The target was a PepSY domain-containing protein: MKKIMMMACALALIGAPVMAQNRNCAPRDAVVERLQSKYAEAVHARGLAANGTMLEVWGSNESGSWTVTITTPQGLTCLVASGQSFEDVEPEPIVNEGDPT

The starting binder was a nanobody, numbered sequentially along its chain: QVQLVETGGGLVQAGGSLRLSCAASGNISSLYDLGWYRQAPGKQRELVAAIRPFDGLKYADSVQGRFTISRDNAKNAVYLQMNSLTPEDTAVYFCNAERFSSSGPRGRLEYWGQGTQVTVSS

The predicted pose of the binder on its target:
Amino acid sequence: MKKIMMMACALALIGAPVMAQNRNCAPRDAVVERLQSKYAEAVHARGLAANGTMLEVWGSNESGSWTVTITTPQGLTCLVASGQSFEDVEPEPIVNEGDPT
Amino acid sequence: QVQLVETGGGLVQAGGSLRLSCAASGNISSLYDLGWYRQAPGKQRELVAAIRPFDGLKYADSVQGRFTISRDNAKNAVYLQMNSLTPEDTAVYFCNAERFSSSGPRGRLEYWGQGTQVTVSS
Repeated sequence: MKKIMMMACALALIGAPVMAQNRNCAPRDAVVERLQSKYAEAVHARGLAANGTMLEVWGSNESGSWTVTITTPQGLTCLVASGQSFEDVEPEPIVNEGDPT
Repeated sequence: QVQLVETGGGLVQAGGSLRLSCAASGNISSLYDLGWYRQAPGKQRELVAAIRPFDGLKYADSVQGRFTISRDNAKNAVYLQMNSLTPEDTAVYFCNAERFSSSGPRGRLEYWGQGTQVTVSS
């Protein structure tokens, strides 16, 4: 009992974000379904952060609606930002003016 | 727990304006997706306007430029200003608040008002 309680407390304190800060969260499939059904948004960009968190940008060229999400390694997806006037931009070609790293 | 109550509906002539109000009994924080939906007889309920988390605005194509959704955080209220009304805008208008939550069914907490009738005469 004490070992289980200590492990649960330690995991809650170390591995969890502050609950009040990012409470607009649900399993990824639920978030995806709702962004698609309510706003007709699809993924336009994705990146993986060093801590294993995945950032995704969702957008609709038809409606202009967009959403930014983060997904934890455990599969919990949280809304970070949203807005209107979405624009899909093509990257400019990188020519010999910069040093690609 | 959130309860939503709509007011401001009624009968108006085409070309007229109405302002709908939605008072919330619980805190509708910036985490909520706030919206107005409408349902005309024999049609499915459709999204009219929404304020998304972080103040992202969404309008249905049919109301773009004529309707404005807004919120007043001090009054814990959501509004829909409806201008240049046409008979096609006749419907019951519903206020909605929803957010993602792992504890909610289908990953959501979702609240609706009872609706307010808007009737636009020609």

All structures and binding outcomes here were computed rather than measured.

The first design put serine in place of the binder's Phe100 and glutamate in place of Ser102, both in CDR3. Phe100 had nestled among the target's Asn24, Cys25, Ala26, Val31, Arg34 and Leu79, while Ser102 shared a backbone hydrogen bond with Cys25. The pair was predicted to impair binding severely. No reliable bound structure emerged, and although losing the ring was a plausible cause, the two mutations could not be separated.

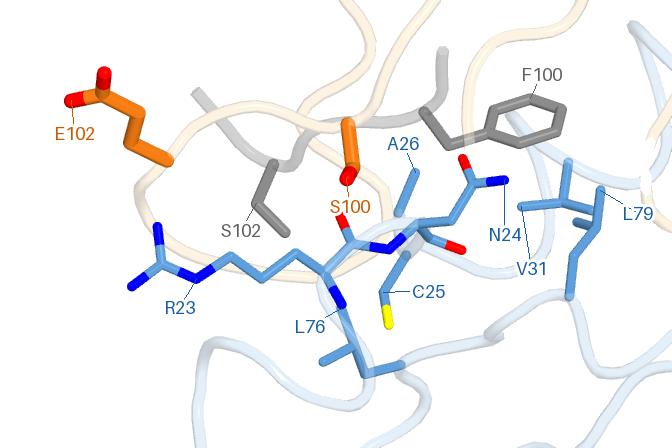
Ser100 and Glu102 overlaid on the earlier pose near target Cys25, Val31 and Leu79, with old side chains gray, new ones orange and target residues blue. Each close-up shows one of several predicted models, with close polar atoms joined by dashes; the text follows the consensus of the predictions, so the two can differ.

Next came methionine in place of Phe100 and glycine in place of Arg108, a CDR3 residue that formed a salt bridge with the target's Glu33 and lay against its Arg34. These mutations were expected to weaken the complex greatly. The binder could not be placed with confidence, perhaps because it had given up both a rigid ring and a charge pair.

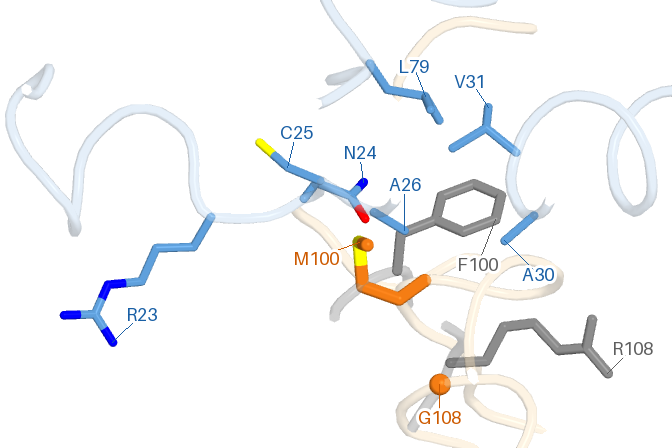
Met100 and Gly108 overlaid on the earlier pose near target Asn24, Ala30 and Val31.

Leucine in place of Arg108 changed only the side chain facing the target's Glu33 and Arg34. Predicted binding deteriorated sharply versus the running best, still the starting nanobody. The bound arrangement was uncertain, but a short, branched hydrocarbon could not have kept the salt bridge.

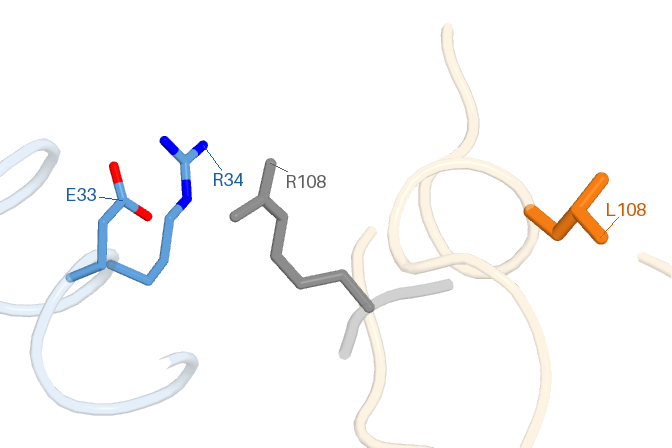
Leu108 overlaid on the earlier pose beside target Glu33 and Arg34.

In CDR2, alanine went in place of Gly56, which only grazed the target's Ser82 and Gly83. Modelled binding improved, and this design became the running best. Ala56 rested against Gly83, although the binder's Arg52 lost its contact with Ser82. The added methyl group may have filled a small gap or steadied the loop.

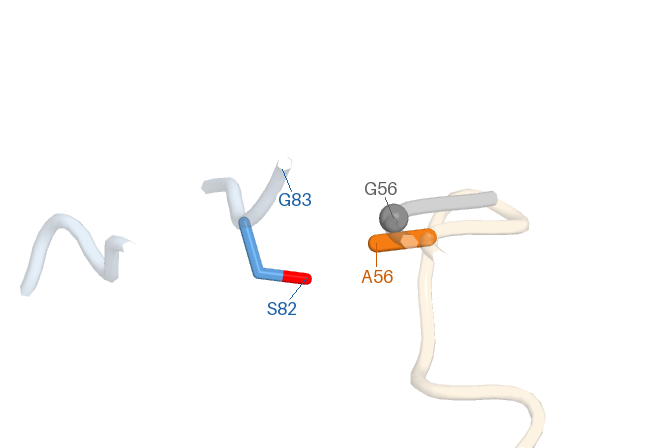
Alanine in place of Gly56, beside target Ser82 and Gly83.

With Ala56 carried forward, proline went in place of Glu98, a CDR3 residue that formed salt bridges with the target's Arg34 and Lys38. Predicted affinity fell far below that of the running best, and no dependable pose was found. Proline removed the negative charge and may also have distorted the backbone.

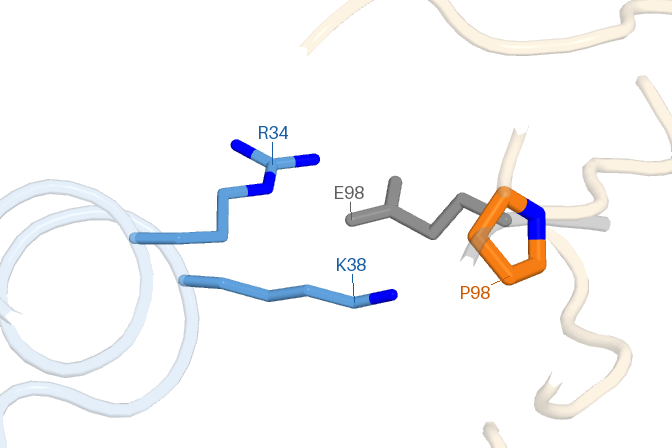
Pro98 overlaid on the earlier pose beside target Arg34 and Lys38.

Another design combined glutamine in place of Glu98 with tryptophan in place of Phe100, altering the partner of the target's Arg34 and Lys38 and the ring beside its Val31 and Leu79. Together they were predicted to impair binding badly. The new contacts could not be trusted. The lost charge, an oversized ring or both could have been responsible.

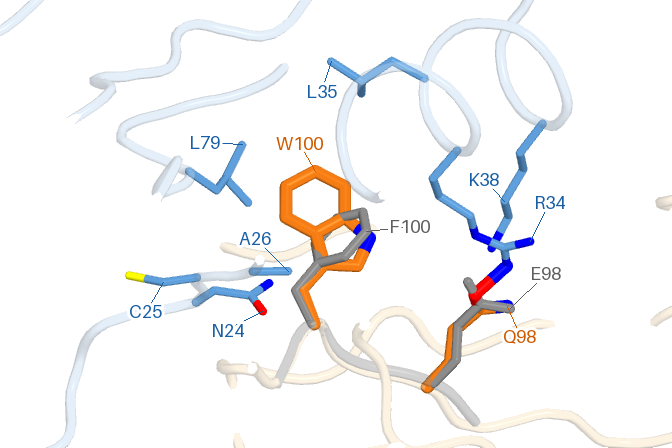
Gln98 and Trp100 near target Asn24, Arg34, Lys38 and Leu79.

Serine in place of Phe100 then appeared alone, at the patch around the target's Ala26, Val31 and Leu79. It was expected to weaken the complex greatly. Again there was no convincing pose, and this time one mutation sufficed. A small polar side chain presumably left that largely nonpolar patch uncovered.

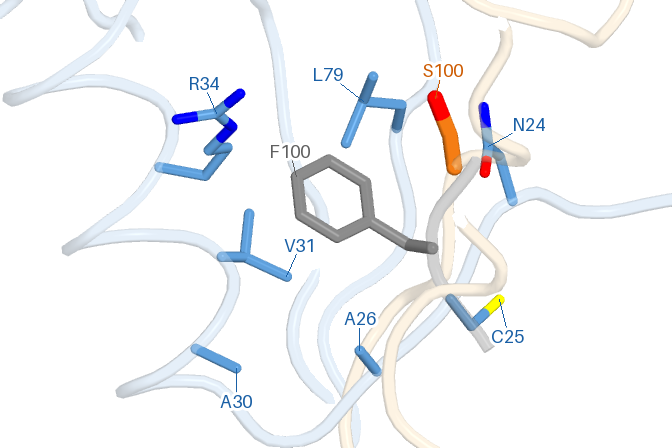
Ser100 overlaid on the earlier pose near target Ala26, Val31 and Leu79.

In CDR1, valine went in place of Asp33, which made a salt bridge to the target's Lys38 and a hydrogen bond to its Tyr39. Computed binding deteriorated versus the running best. Valine merely brushed both residues, and a hydrogen bond gained between the binder's Tyr37 and Lys38 on the target apparently did not make up for the lost polar contacts.

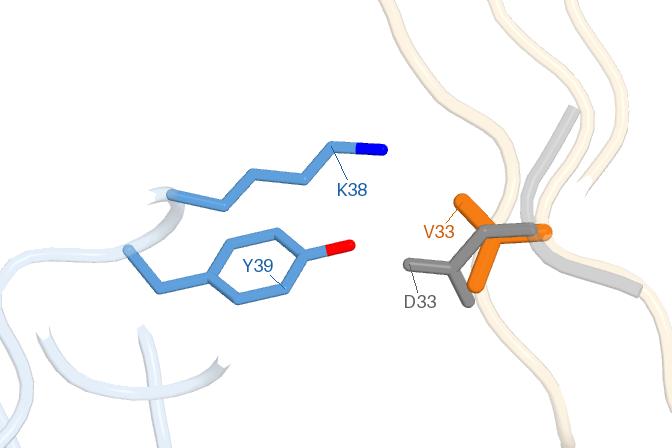
Valine in place of Asp33, beside target Lys38 and Tyr39.

Glutamate in place of Arg108 reversed the charge facing the target's Glu33 and Arg34. Modelled binding deteriorated steeply. Glu108 made only glancing contact with the target's Ala30 and Arg34, possibly because Glu33 repelled it. Contacts gained elsewhere, from binder Tyr37 to target Lys38 and binder Phe54 to target Leu79, did not compensate.

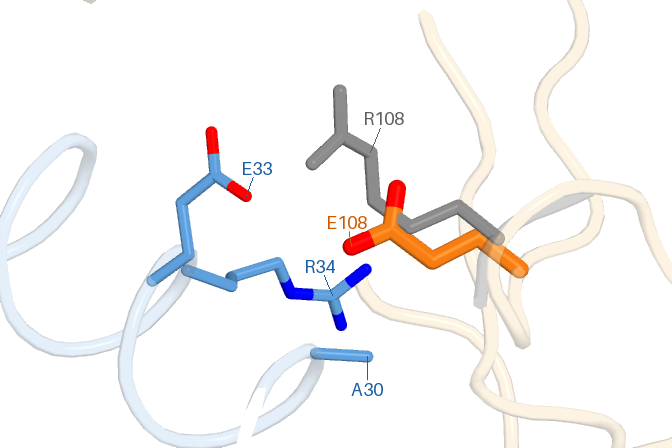
Glutamate in place of Arg108, near target Ala30, Glu33 and Arg34.

At the base of CDR3, serine went in place of Asn96, which scarcely reached the target's Lys38. Predicted affinity roughly matched the running best, and the mutation was not kept. Ser96 had no lasting target contact, while the same Tyr37 and Phe54 contacts appeared again. The asparagine seemed to contribute little to the interface.

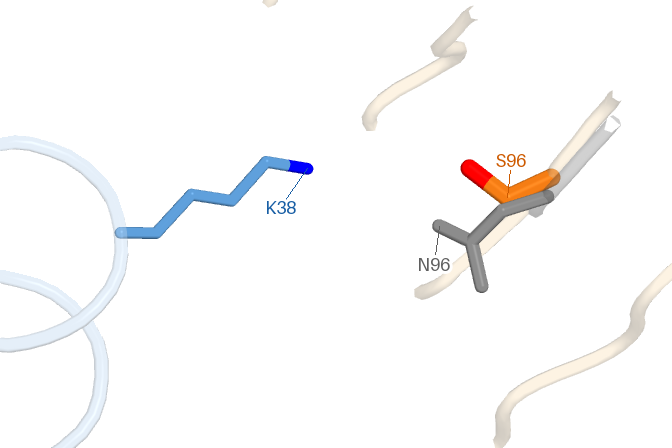
Serine in place of Asn96, near target Lys38.

The next design put tryptophan in place of Phe54 in CDR2 and aspartate in place of Ser101 in CDR3. Phe54 had leaned on the target's Val80 and Ala81, and Ser101 had bonded backbone to backbone with its Cys25. The pair was predicted to improve binding, and both joined Ala56 in the running best. Trp54 spread along the target strand from Leu79 to Ser82, Asp101 kept the backbone bond, and the binder's Leu57 gained a backbone hydrogen bond to target Gln84. The broader ring offered a plausible explanation, but neither mutation was tried alone.

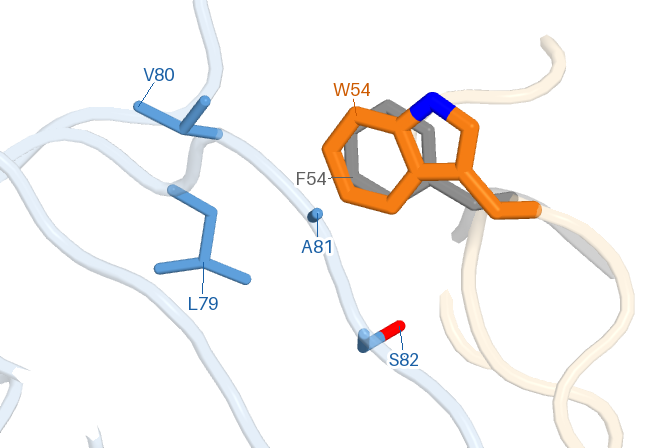
Tryptophan in place of Phe54, beside target Leu79, Val80, Ala81 and Ser82.

Leucine in place of Asp33 came with threonine in place of Pro53 in CDR2. The aspartate had held the target's Lys38 and Tyr39, and the proline's backbone had bonded to its Ser82. This design was expected to weaken the complex greatly. Its pose was unresolved, leaving lost polar contacts and a looser CDR2 as possible causes.

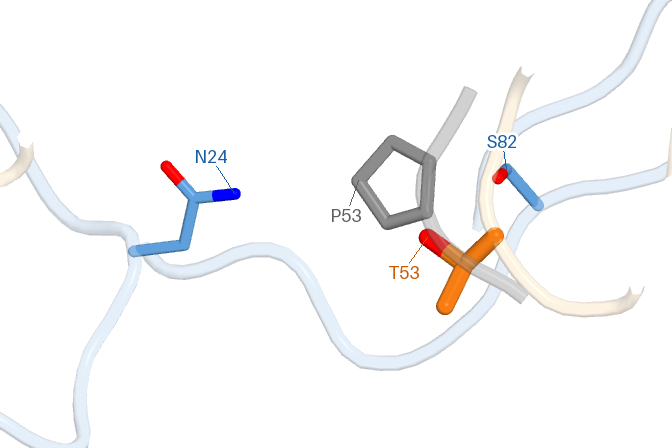
Thr53 overlaid on the earlier pose near target Asn24 and Ser82.

Tyrosine in place of Arg108 offered an aromatic ring where arginine had met the target's Glu33 and Arg34. Predicted binding deteriorated versus the running best. Tyrosine still lay against Arg34, but the salt bridge vanished, as did contacts from binder Leu47 to target Lys38 and binder Leu57 to target Gln84. Packing alone seemed a poor substitute for the positive charge.

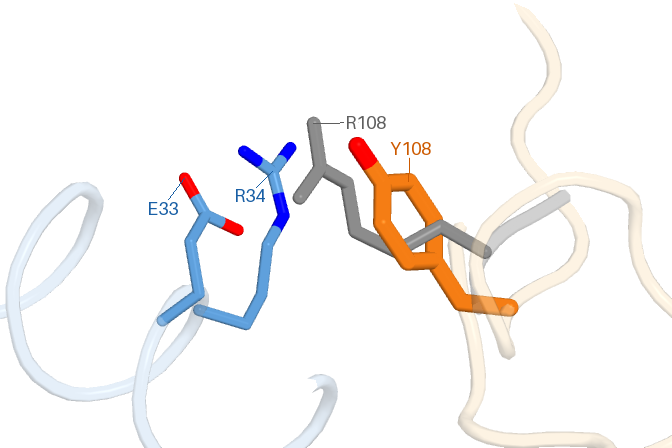
Tyrosine in place of Arg108, beside target Glu33 and Arg34.

Phenylalanine in place of Leu57 and glycine in place of Ser102 changed two residues whose backbones bonded to the target, at Gln84 and Cys25 respectively. Modelled binding deteriorated. Phe57 touched Gln84 without the hydrogen bond, while Gly102 kept its link to Cys25. Either the missing bond or a more flexible CDR3 might have explained the result.

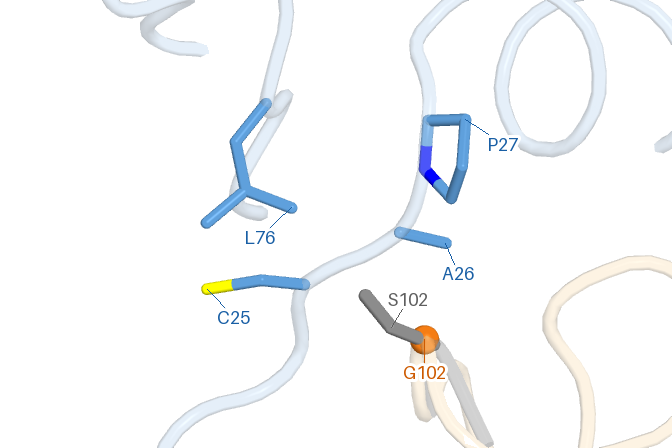
Glycine in place of Ser102, near target Cys25, Ala26, Pro27 and Leu76.

Phenylalanine in place of Glu98 set a ring at the site of the salt bridges to the target's Arg34 and Lys38. Predicted affinity decreased relative to the running best. The ring lay against both residues and the binder's Glu110 picked up a salt bridge to Arg34, but Trp54 lost touch with target Ser82. The new contacts may have cushioned the loss of the original charge pairs.

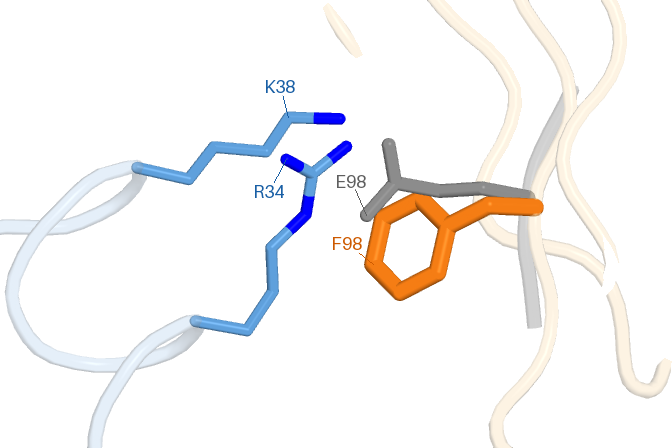
Phenylalanine in place of Glu98, beside target Arg34 and Lys38.

Glutamine in place of Asp33 gave the partner of the target's Lys38 and Tyr39 a longer, neutral side chain. It was predicted to impair binding severely. The hydrogen bond to Tyr39 survived, but the salt bridge did not, and hydrogen bonds from binder Arg52 to the target's Trp66 backbone and from binder Leu57 to target Gln84 also disappeared. Aspartate's charge and compact size both likely mattered.

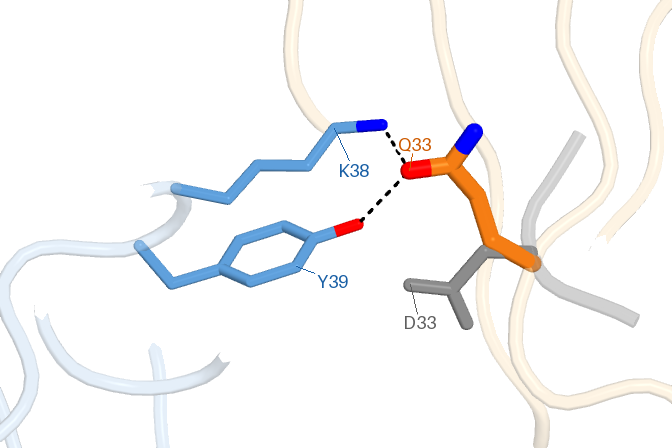
Glutamine in place of Asp33, beside target Lys38 and Tyr39.

The best design overall carried Trp54, Ala56 and Asp101. It was predicted to bind far better than the starting nanobody, with moderate confidence in the modelled interface.

Its sequence was: QVQLVETGGGLVQAGGSLRLSCAASGNISSLYDLGWYRQAPGKQRELVAAIRPWDALKYADSVQGRFTISRDNAKNAVYLQMNSLTPEDTAVYFCNAERFDSSGPRGRLEYWGQGTQVTVSS

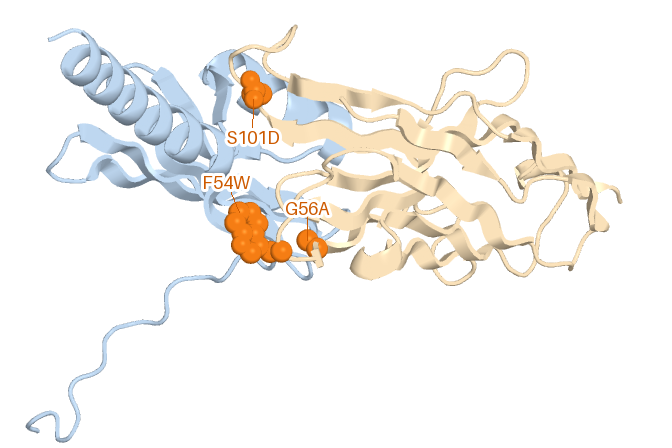
The final complex, with the target pale blue, the binder pale orange and the side chains that differ from the start as orange spheres.

The predictions favored a binder that matched the charges along the target's helix: Asp33 for the target's Lys38 and Tyr39, Glu98 for its Arg34 and Lys38, and Arg108 for its Glu33. Every replacement tried at these three binder positions fared worse, even those that kept some packing or a hydrogen bond. Phenylalanine was favored at binder position 100, against the target's Val31 and Leu79, although methionine and tryptophan were only tried alongside other mutations.

Room for predicted improvement appeared along the target's Leu79 to Gly83 strand, where the favored binder had a small alanine at 56 and a broad tryptophan at 54, the latter introduced together with Asp101. That binder also held backbone hydrogen bonds from positions 101 and 102 to target Cys25 and from Leu57 to target Gln84, plus a salt bridge from Arg52, which was never varied, to target Glu41. Above all, the predictions argued against neutralizing or reversing the charges at binder positions 33, 98 and 108, or trading the ring at 100 for a small polar side chain.